# Designing a minibinder against a Halosimplex DUF7344 protein

Our target is a DUF7344 domain-containing protein from Halosimplex.

Target sequence: MPRSDDTEGGTNERRPPTEGSESADGSDARLPASVVADLRASDRRRRVLARLDDCDGPIPVSDLARLVVAADRGKSPGDVPVDVVERVREDLFQRHLPKLIATGVVSYNSLVGTVELASDDPRLLGDDGGDRVDDPPTLE

Starting binder sequence: PSELEYYALHSALGVVARSEAFREWIEELVKEGKIKEAYEILNRGYIPDADQIVIFGKKAGASEEEIRELLRKNAENIEKIFKELLSQ

Folding the sequences together gives this model.
């Protein structure tokens, strides 16, 4: 199997299945194209996805908000005003995280307040991907 | 209560339910007989979840009775929205 759980590591590790299998949840359904488009319809959601794609592992929502403000303003994360960060954090919880979490694209650990990217669906990061450095042409 | 706790108590679940793309997705899952999966989309996007309600309620000084009422209202909101989606 091209994505056989040969990488499942014996008794089954949570594989990040690729095509043909669910990646982060037990559902056997891929996101519909219209849902992907809806997630990407917001500049803020695209920014969130790009910032999380650049992170290695979960970060606090407050840190994500700071990264988003910094990127929006072309500033270092250390130079963004706290009150702006707090407003963006509220906006993330109110308008953006619910969609990203409901789809399973973002994993939210409510006990510690952290988020991380939980999908490898390339449609989510297209031309607005956080790292727009040219991908290798093969992509294979 | 902290801003996060205040925000969490004022659920934004309507953002998911008001999205045409999400409604169509949930309705299609229901047509396919995947009722639990359809419900879990709404449940997973509901912030705060039950654990957060307990934790945030205690931090805000809410009584045990107030926390139970918030948990009940949370579950009712999810169920109400799900039923509204199914009736469309």
């Amino acid at each position: 199997m091209p994505r056989s759980d040969d990488t499942e590591g014996g008794t089954n590790e949570r594989r990040p299945p690729t095509e043909g299998s669910e990646s982060a949840d037990g559902s056997d359904a891929r996101l519909p194209a219209s849902v992907v488009a809806d997630l990407r319809a917001s500049d803020r959601r695209r920014r969130v996805l790009a910032r999380l794609d650049d992170c290695d592992g979960p970060i606090p929502v407050s840190d994500l908000a700071r990264l988003v403000v910094a990127a929006d303003r072309g500033k270092s994360p250390g130079d963004v005003p706290v009150d702006v960060v707090e407003r963006v954090r509220e906006d993330l919880f109110q308008r953006h995280l619910p969609k990203l979490i409901a789809t399973g694209v973002v994993s939210y650990n409510s006990l510690v307040g952290t988020v991380e990217l939980a999908s490898d669906d390339p449609r989510l990061l297209g031309d607005d991907g956080g790292d727009r450095v040219d991908d290798p042409p093969t992509l294979e | 209560p902290s801003e996060l706790e205040y925000y969490a108590l004022h659920s934004a679940l309507g953002v998911v339910a008001r999205s045409e793309a999400f409604r169509e997705w949930i309705e299609e899952l229901v047509k396919e007989g995947k009722i639990k999966e359809a419900y879990e989309i709404l449940n997973r996007g509901y912030i705060p979840d039950a654990d957060q309600i307990v934790i945030f309620g205690k931090k805000a000084g809410a009584s045990e009775e107030e926390i139970r009422e918030l948990l009940r209202k949370n579950a009712e909101n999810i169920e109400k929205i799900f039923k509204e989606l199914l009736s469309q």

Every structure we discuss, and every effect of a sequence change, is computed rather than measured.

## The binder's helices against the target's helices

We begin with A21Y, a variant that shows greatly reduced predicted binding. In the parent sequence, our best design at any given moment, binder Ala21 sits in helix 3 against the target's Ser34, Val35 and Asp38. With tyrosine, the binder cannot be placed reliably. A rigid ring may be hard to fit against this helix, and we keep alanine.

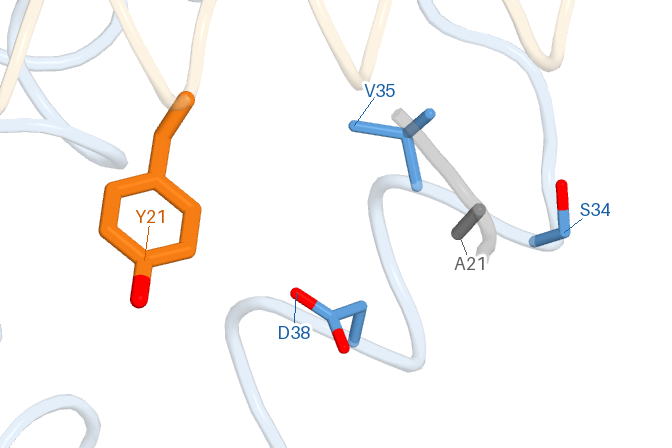
A21Y, overlaid on the parent's pose near target Ser34, Val35 and Asp38, with the old side chain gray, the new one orange and target residues blue. Dashes in these pictures mark polar contacts in a single prediction; the text counts only contacts that most of the models share.

What R44Q and G45Y together do to predicted binding is weaken it sharply. In binder helix 4, Arg44 lies against target Ile101 and Ala102 and hydrogen-bonds to their backbone, while Gly45 grazes target Pro98 and Ala102. The variant has no dependable pose. Lost hydrogen bonds or crowding could be responsible, but we cannot separate the two substitutions.

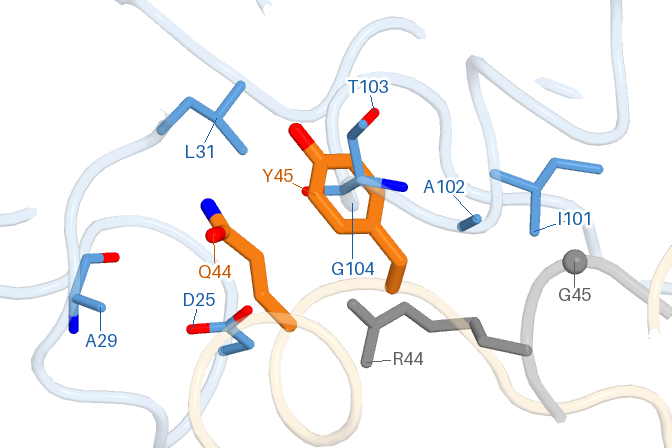
R44Q and G45Y, overlaid on the parent's pose, with target residues including Ile101, Ala102 and Thr103.

With Y7V, the binder likely ranks below the parent sequence. Tyr7, in binder helix 1, rests on target Gln94, whereas valine finds no lasting partner, perhaps for lack of reach. The binder moves, bringing its Val16 onto target Ala102 and its Ile55 onto target Leu111, but this apparently does not compensate.

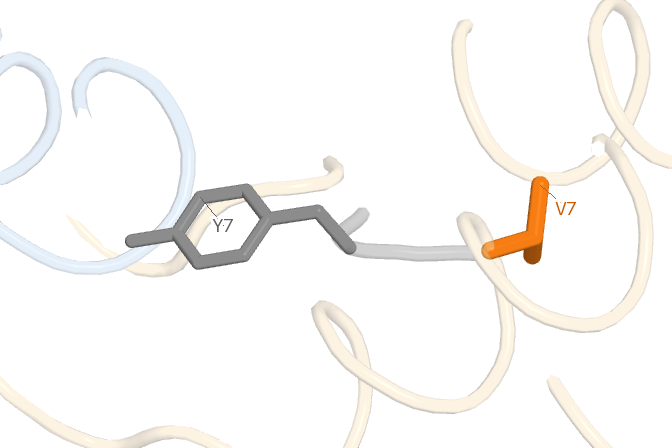
Y7V, with the parent overlaid on the new pose and no target residue near enough to draw.

## Along binder helices 4 and 5

Introducing F56R into the binder raises its predicted affinity substantially. Phe56, in helix 4, has no consistent contact with the target. With arginine, the pose adjusts and a salt bridge forms to target Glu90. We can infer that a long, positive side chain makes use of an acidic partner that phenylalanine could not. F56R joins the parent sequence.

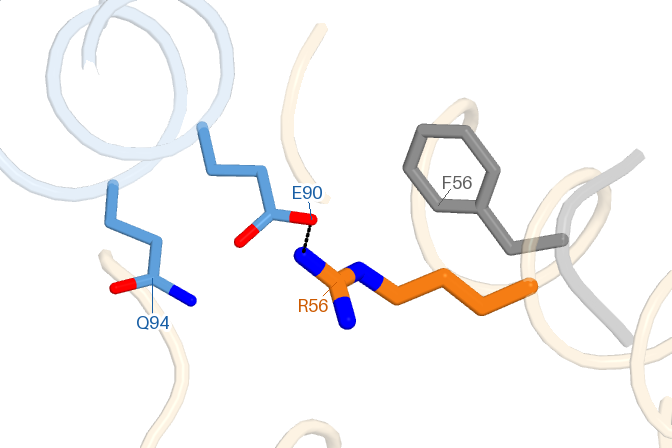
F56R beside target Glu90 and Gln94, with the parent overlaid on the new pose.

If we introduce I78A, what we see is tighter predicted binding. Neither isoleucine nor alanine at this position in binder helix 5 keeps contact with the target, so the contacts do not explain the gain. We carry I78A forward too.

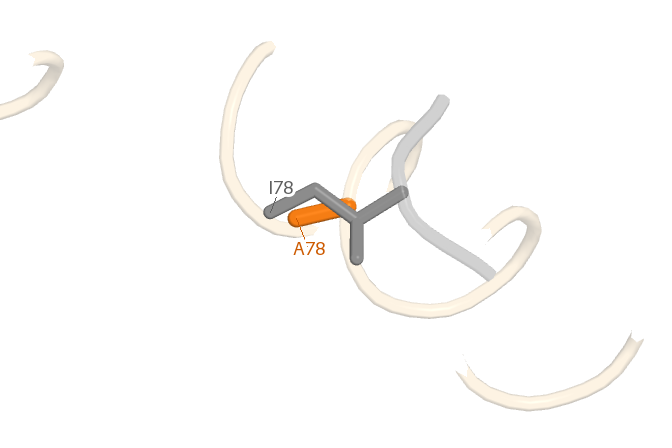
I78A, with no target residue near enough to draw.

The G45M variant shows reduced binding in the prediction. Methionine, like the binder's original glycine, only brushes target Pro98 and Ala102. The added bulk buys no real packing, which suggests that this spot is better left small.

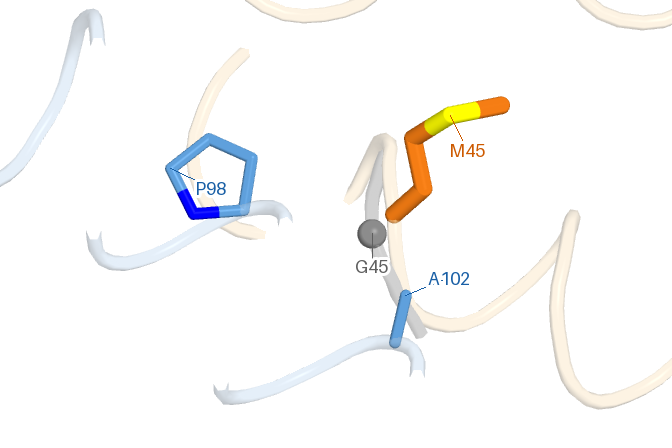
G45M beside target Pro98 and Ala102.

What E37F does to modelled binding is weaken it severely. Glu37, in binder helix 4, only skims target Ala29, yet with phenylalanine no trustworthy complex emerges. So faint a contact does not account for so large a loss.

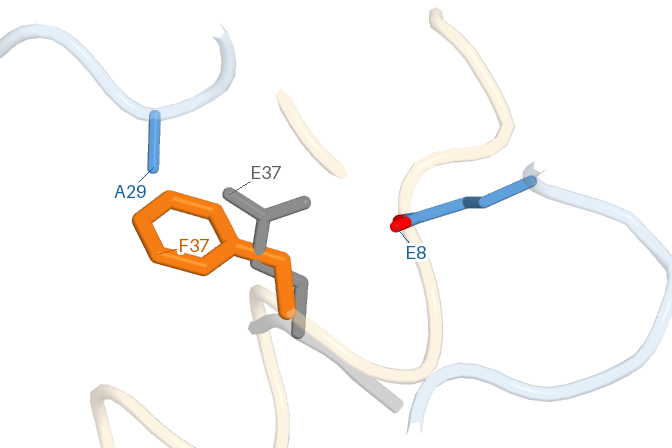
E37F, overlaid on the parent's pose, with target Glu8 and Ala29.

With K59R, the binder likely ranks alongside the parent sequence. Lys59, in binder helix 4, forms a salt bridge with target Glu86. Arginine keeps it and also reaches target Glu90, but comes close to the target's positive Arg89. Attraction and repulsion may cancel, and lysine stays.

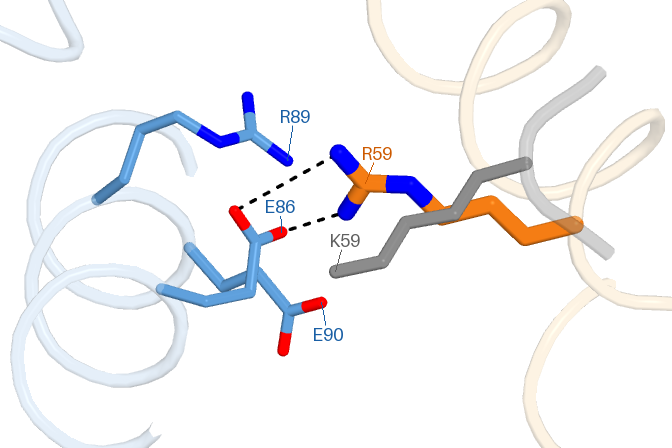
K59R beside target Glu86, Arg89 and Glu90.

Introducing D51L lowers the binder's expected affinity. Asp51, also in helix 4, leans on Tyr108 in a target strand and hydrogen-bonds to it. Leucine cannot make that bond, and in an altered pose it has only glancing contact with target Phe93 and Tyr108. This position seems to need a polar group.

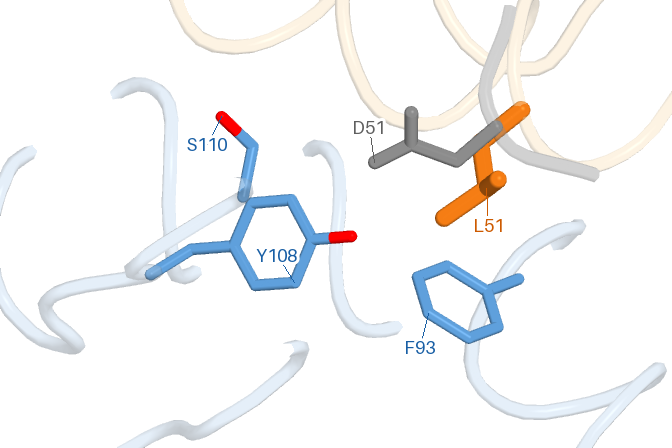
D51L beside target Phe93, Tyr108 and Ser110.

If we introduce I41F, we see much looser predicted binding. Binder Ile41 presses on target Ala102 from helix 4. Phenylalanine extends that contact to target Thr103, and binder Phe22 picks up target Asp38. These additions do not explain the loss, though the ring may fit less comfortably than isoleucine. More contact need not mean a better design.

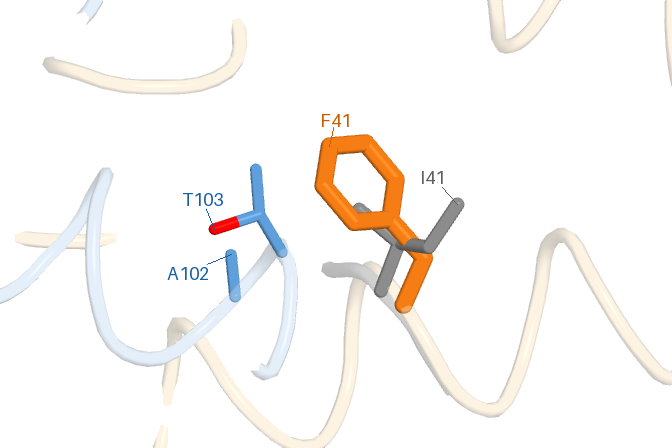
I41F beside target Ala102 and Thr103.

The R56Y variant shows reduced computed binding. In the current parent's model, binder Arg56 only lightly touches target Glu90 and Gln94, so its salt bridge is not present in every structure. Tyrosine settles against Glu90 as the binder repositions. Giving up a positive charge near that acid is a plausible cost, and we retain arginine.

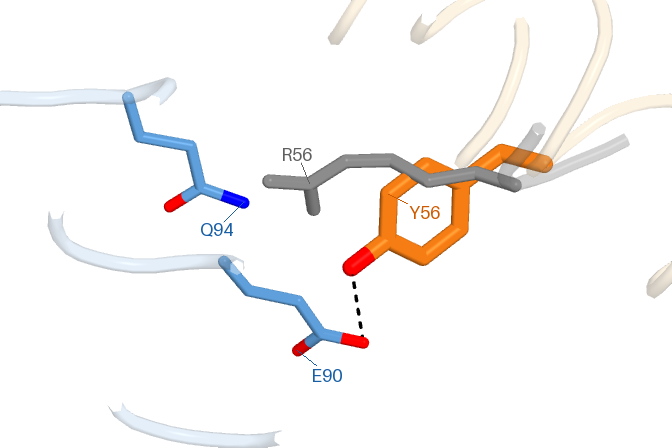
R56Y beside target Glu90 and Gln94.

## Around target Pro98 and across the binding face

What A12Y and K59R together do to predicted binding is weaken it. Ala12, in binder helix 2, contacts target Gln94, while tyrosine lies on target Pro98 instead. Binder Arg59 preserves the salt bridge to target Glu86 but again approaches target Arg89. Since K59R alone is roughly neutral, suspicion falls on the bulky tyrosine, although we have not seen it alone.

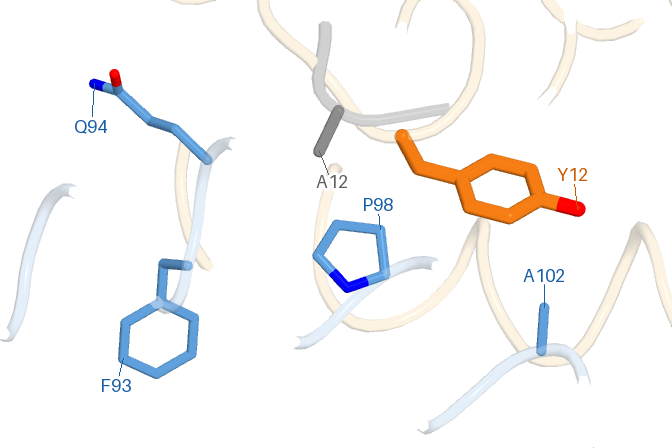
A12Y beside target Phe93, Gln94, Pro98 and Ala102.

With I41Q, the binder likely ranks far below the parent sequence. Where binder Ile41 sits on target Ala102, glutamine leaves us without a convincing pose. A polar amide is probably a poor partner for alanine's methyl group. Taken with I41F, this suggests that both shape and nonpolar character matter here.

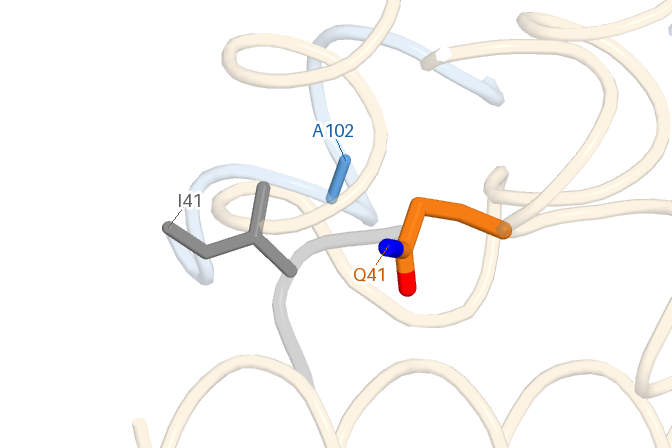
I41Q, overlaid on the parent's pose, with target Ala102.

Introducing A21E and K59F lowers predicted affinity steeply. In the parent, binder Ala21 meets target Ser34, Val35 and Asp38, and binder Lys59 pairs with target Glu86. The variant's placement is uncertain. Glutamate might be repelled by Asp38, and phenylalanine cannot form a salt bridge, but we cannot apportion the blame.

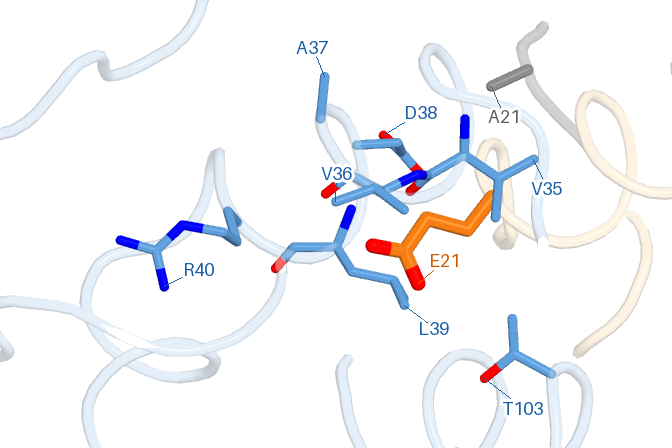
A21E, overlaid on the parent's pose, with target residues including Val35, Asp38 and Leu39.

If we introduce A12G and P48F, what we see is tighter modelled binding. Pro48, in binder helix 4, contacts target Phe93 and Tyr108. Phenylalanine holds on to these and extends to target Pro98 and Ile101. Meanwhile, binder position 12 gives up target Gln94 and, as glycine, merely grazes Pro98.

The whole binder resettles. Its Tyr6 replaces its Tyr7 on target Gln94, its Val15 leaves target Arg95, and its Asp51 and Gln52 gain hydrogen bonds to target Ser110 and Tyr108, respectively. The ring may fill a hydrophobic patch while glycine makes room for the move, but the credit belongs to the pair. Both enter the parent sequence.

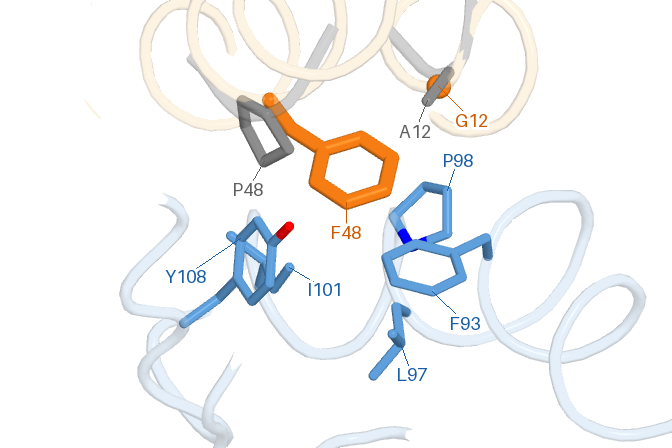
P48F and A12G near target Phe93, Leu97, Pro98, Ile101 and Tyr108, with the parent overlaid on the new pose.

The variant with Q52N and V54S shows essentially unchanged predicted binding. In binder helix 4, Gln52 lies against target Phe93 and hydrogen-bonds to target Tyr108, while the shorter asparagine hardly reaches either. Binder position 54 has no persistent target contact as valine or serine. The glutamine's contacts may be dispensable, but we adopt neither substitution.

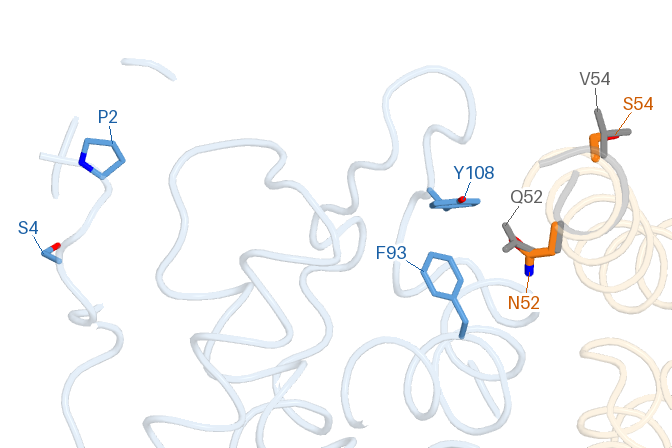
Q52N and V54S with target Pro2, Ser4, Phe93 and Tyr108.

## Binder helices 3 and 2

What A21R does to predicted binding is leave it about as it is. Arginine retains the binder's contact with target Ser34 and Asp38 but loses Val35. Size alone, then, may not explain the tyrosine result, although the parent has changed since. A flexible, positive side chain may be tolerable beside the acidic Asp38. Alanine stays.

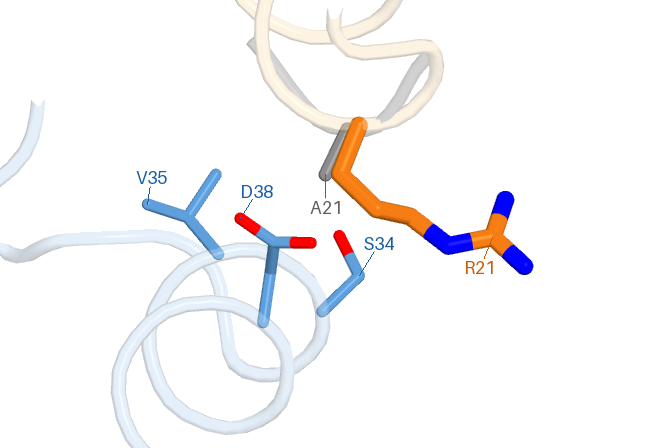
A21R beside target Ser34, Val35 and Asp38.

With F22W, the binder likely falls far below the parent sequence. Phe22, in binder helix 3, nestles among target Val35, Leu39, Lys99 and Thr103. Tryptophan adds target Ala102 and a hydrogen bond to target Asp38, but the pose changes: binder Ala21 loses Asp38, and binder Trp25 loses Thr103. The larger ring seems to gain its contacts at its neighbors' expense.

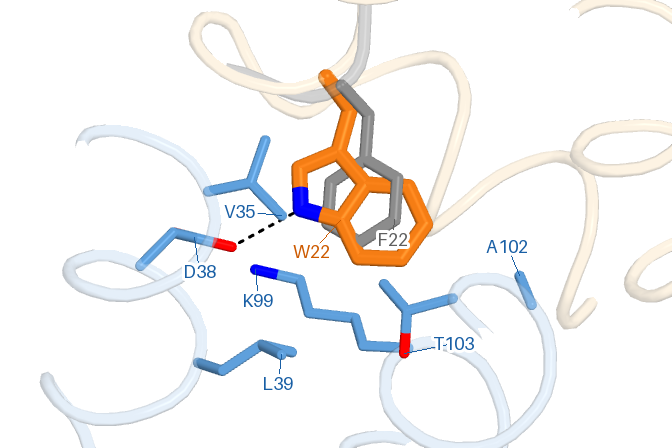
F22W among target Val35, Asp38, Leu39, Lys99, Ala102 and Thr103.

Introducing G12Q and L71F greatly lowers the binder's expected affinity. Where binder Gly12 just brushes target Pro98, glutamine rests on it and hydrogen-bonds to the backbone of target Phe93. The binder is displaced, its Tyr6 leaving target Gln94 and its Phe48 leaving Pro98. Position 71, in binder helix 5, has no stable target contact before or after. Crowding at position 12 is plausible, but so is a disturbance within the binder from Phe71.

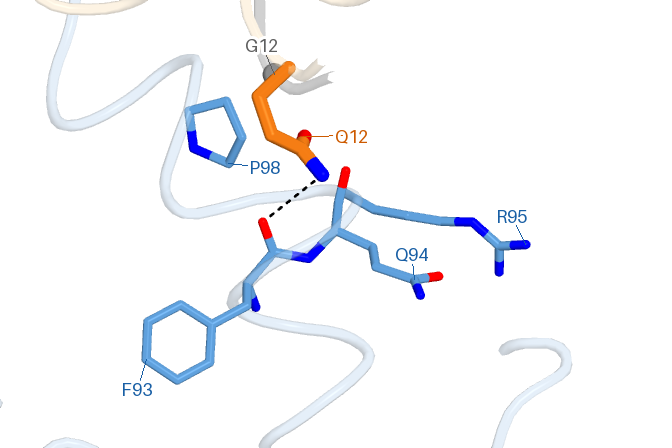
G12Q beside target Phe93, Gln94, Arg95 and Pro98.

## The interface as a whole

Our best design carries A12G, P48F, F56R and I78A. It is predicted to bind far better than the starting sequence, and its interface is modelled with confidence.

Final binder sequence: PSELEYYALHSGLGVVARSEAFREWIEELVKEGKIKEAYEILNRGYIFDADQIVIRGKKAGASEEEIRELLRKNAENAEKIFKELLSQ

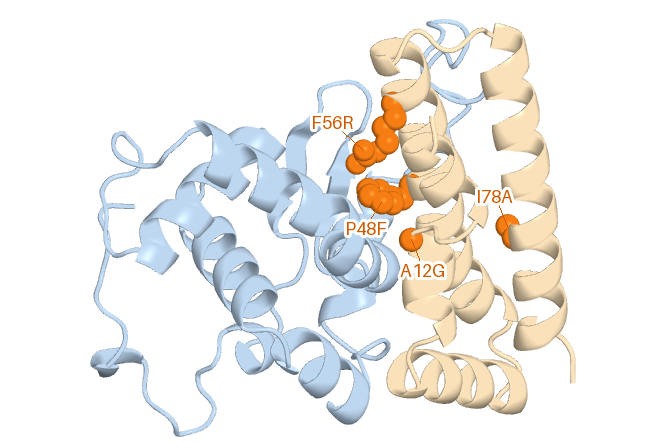
The final complex, with the target pale blue, the binder pale orange and side chains that differ from the start as orange spheres.

So what does this target want? The predictions favor a closely fitted nonpolar center. Binder Phe22 and Trp25 cover target Val35 and Thr103, binder Val16 and Ile41 meet target Ala102, and binder Val15 lies on target Lys99. They also favor phenylalanine at binder position 48, against target Phe93, Pro98, Ile101 and Tyr108, in combination with glycine at binder position 12.

Around that center, they favor matched polar groups. Binder Arg56 pairs with target Glu90, binder Asp51 engages target Arg3 and Ser110, and binder Arg44 hydrogen-bonds to the target backbone at Ile101 and Ala102. Binder position 21 accepts alanine or arginine. Alanine over isoleucine at 78, and glutamate over phenylalanine at 37, are preferences the contacts leave unexplained.

The predictions argue against bulk at binder position 45 and probably at 12, tyrosine at 21 or 56, tryptophan at 22, phenylalanine or glutamine at 41, and leucine at 51. On this surface, they favor a side chain that suits the local shape and charge over one that simply touches more of the target.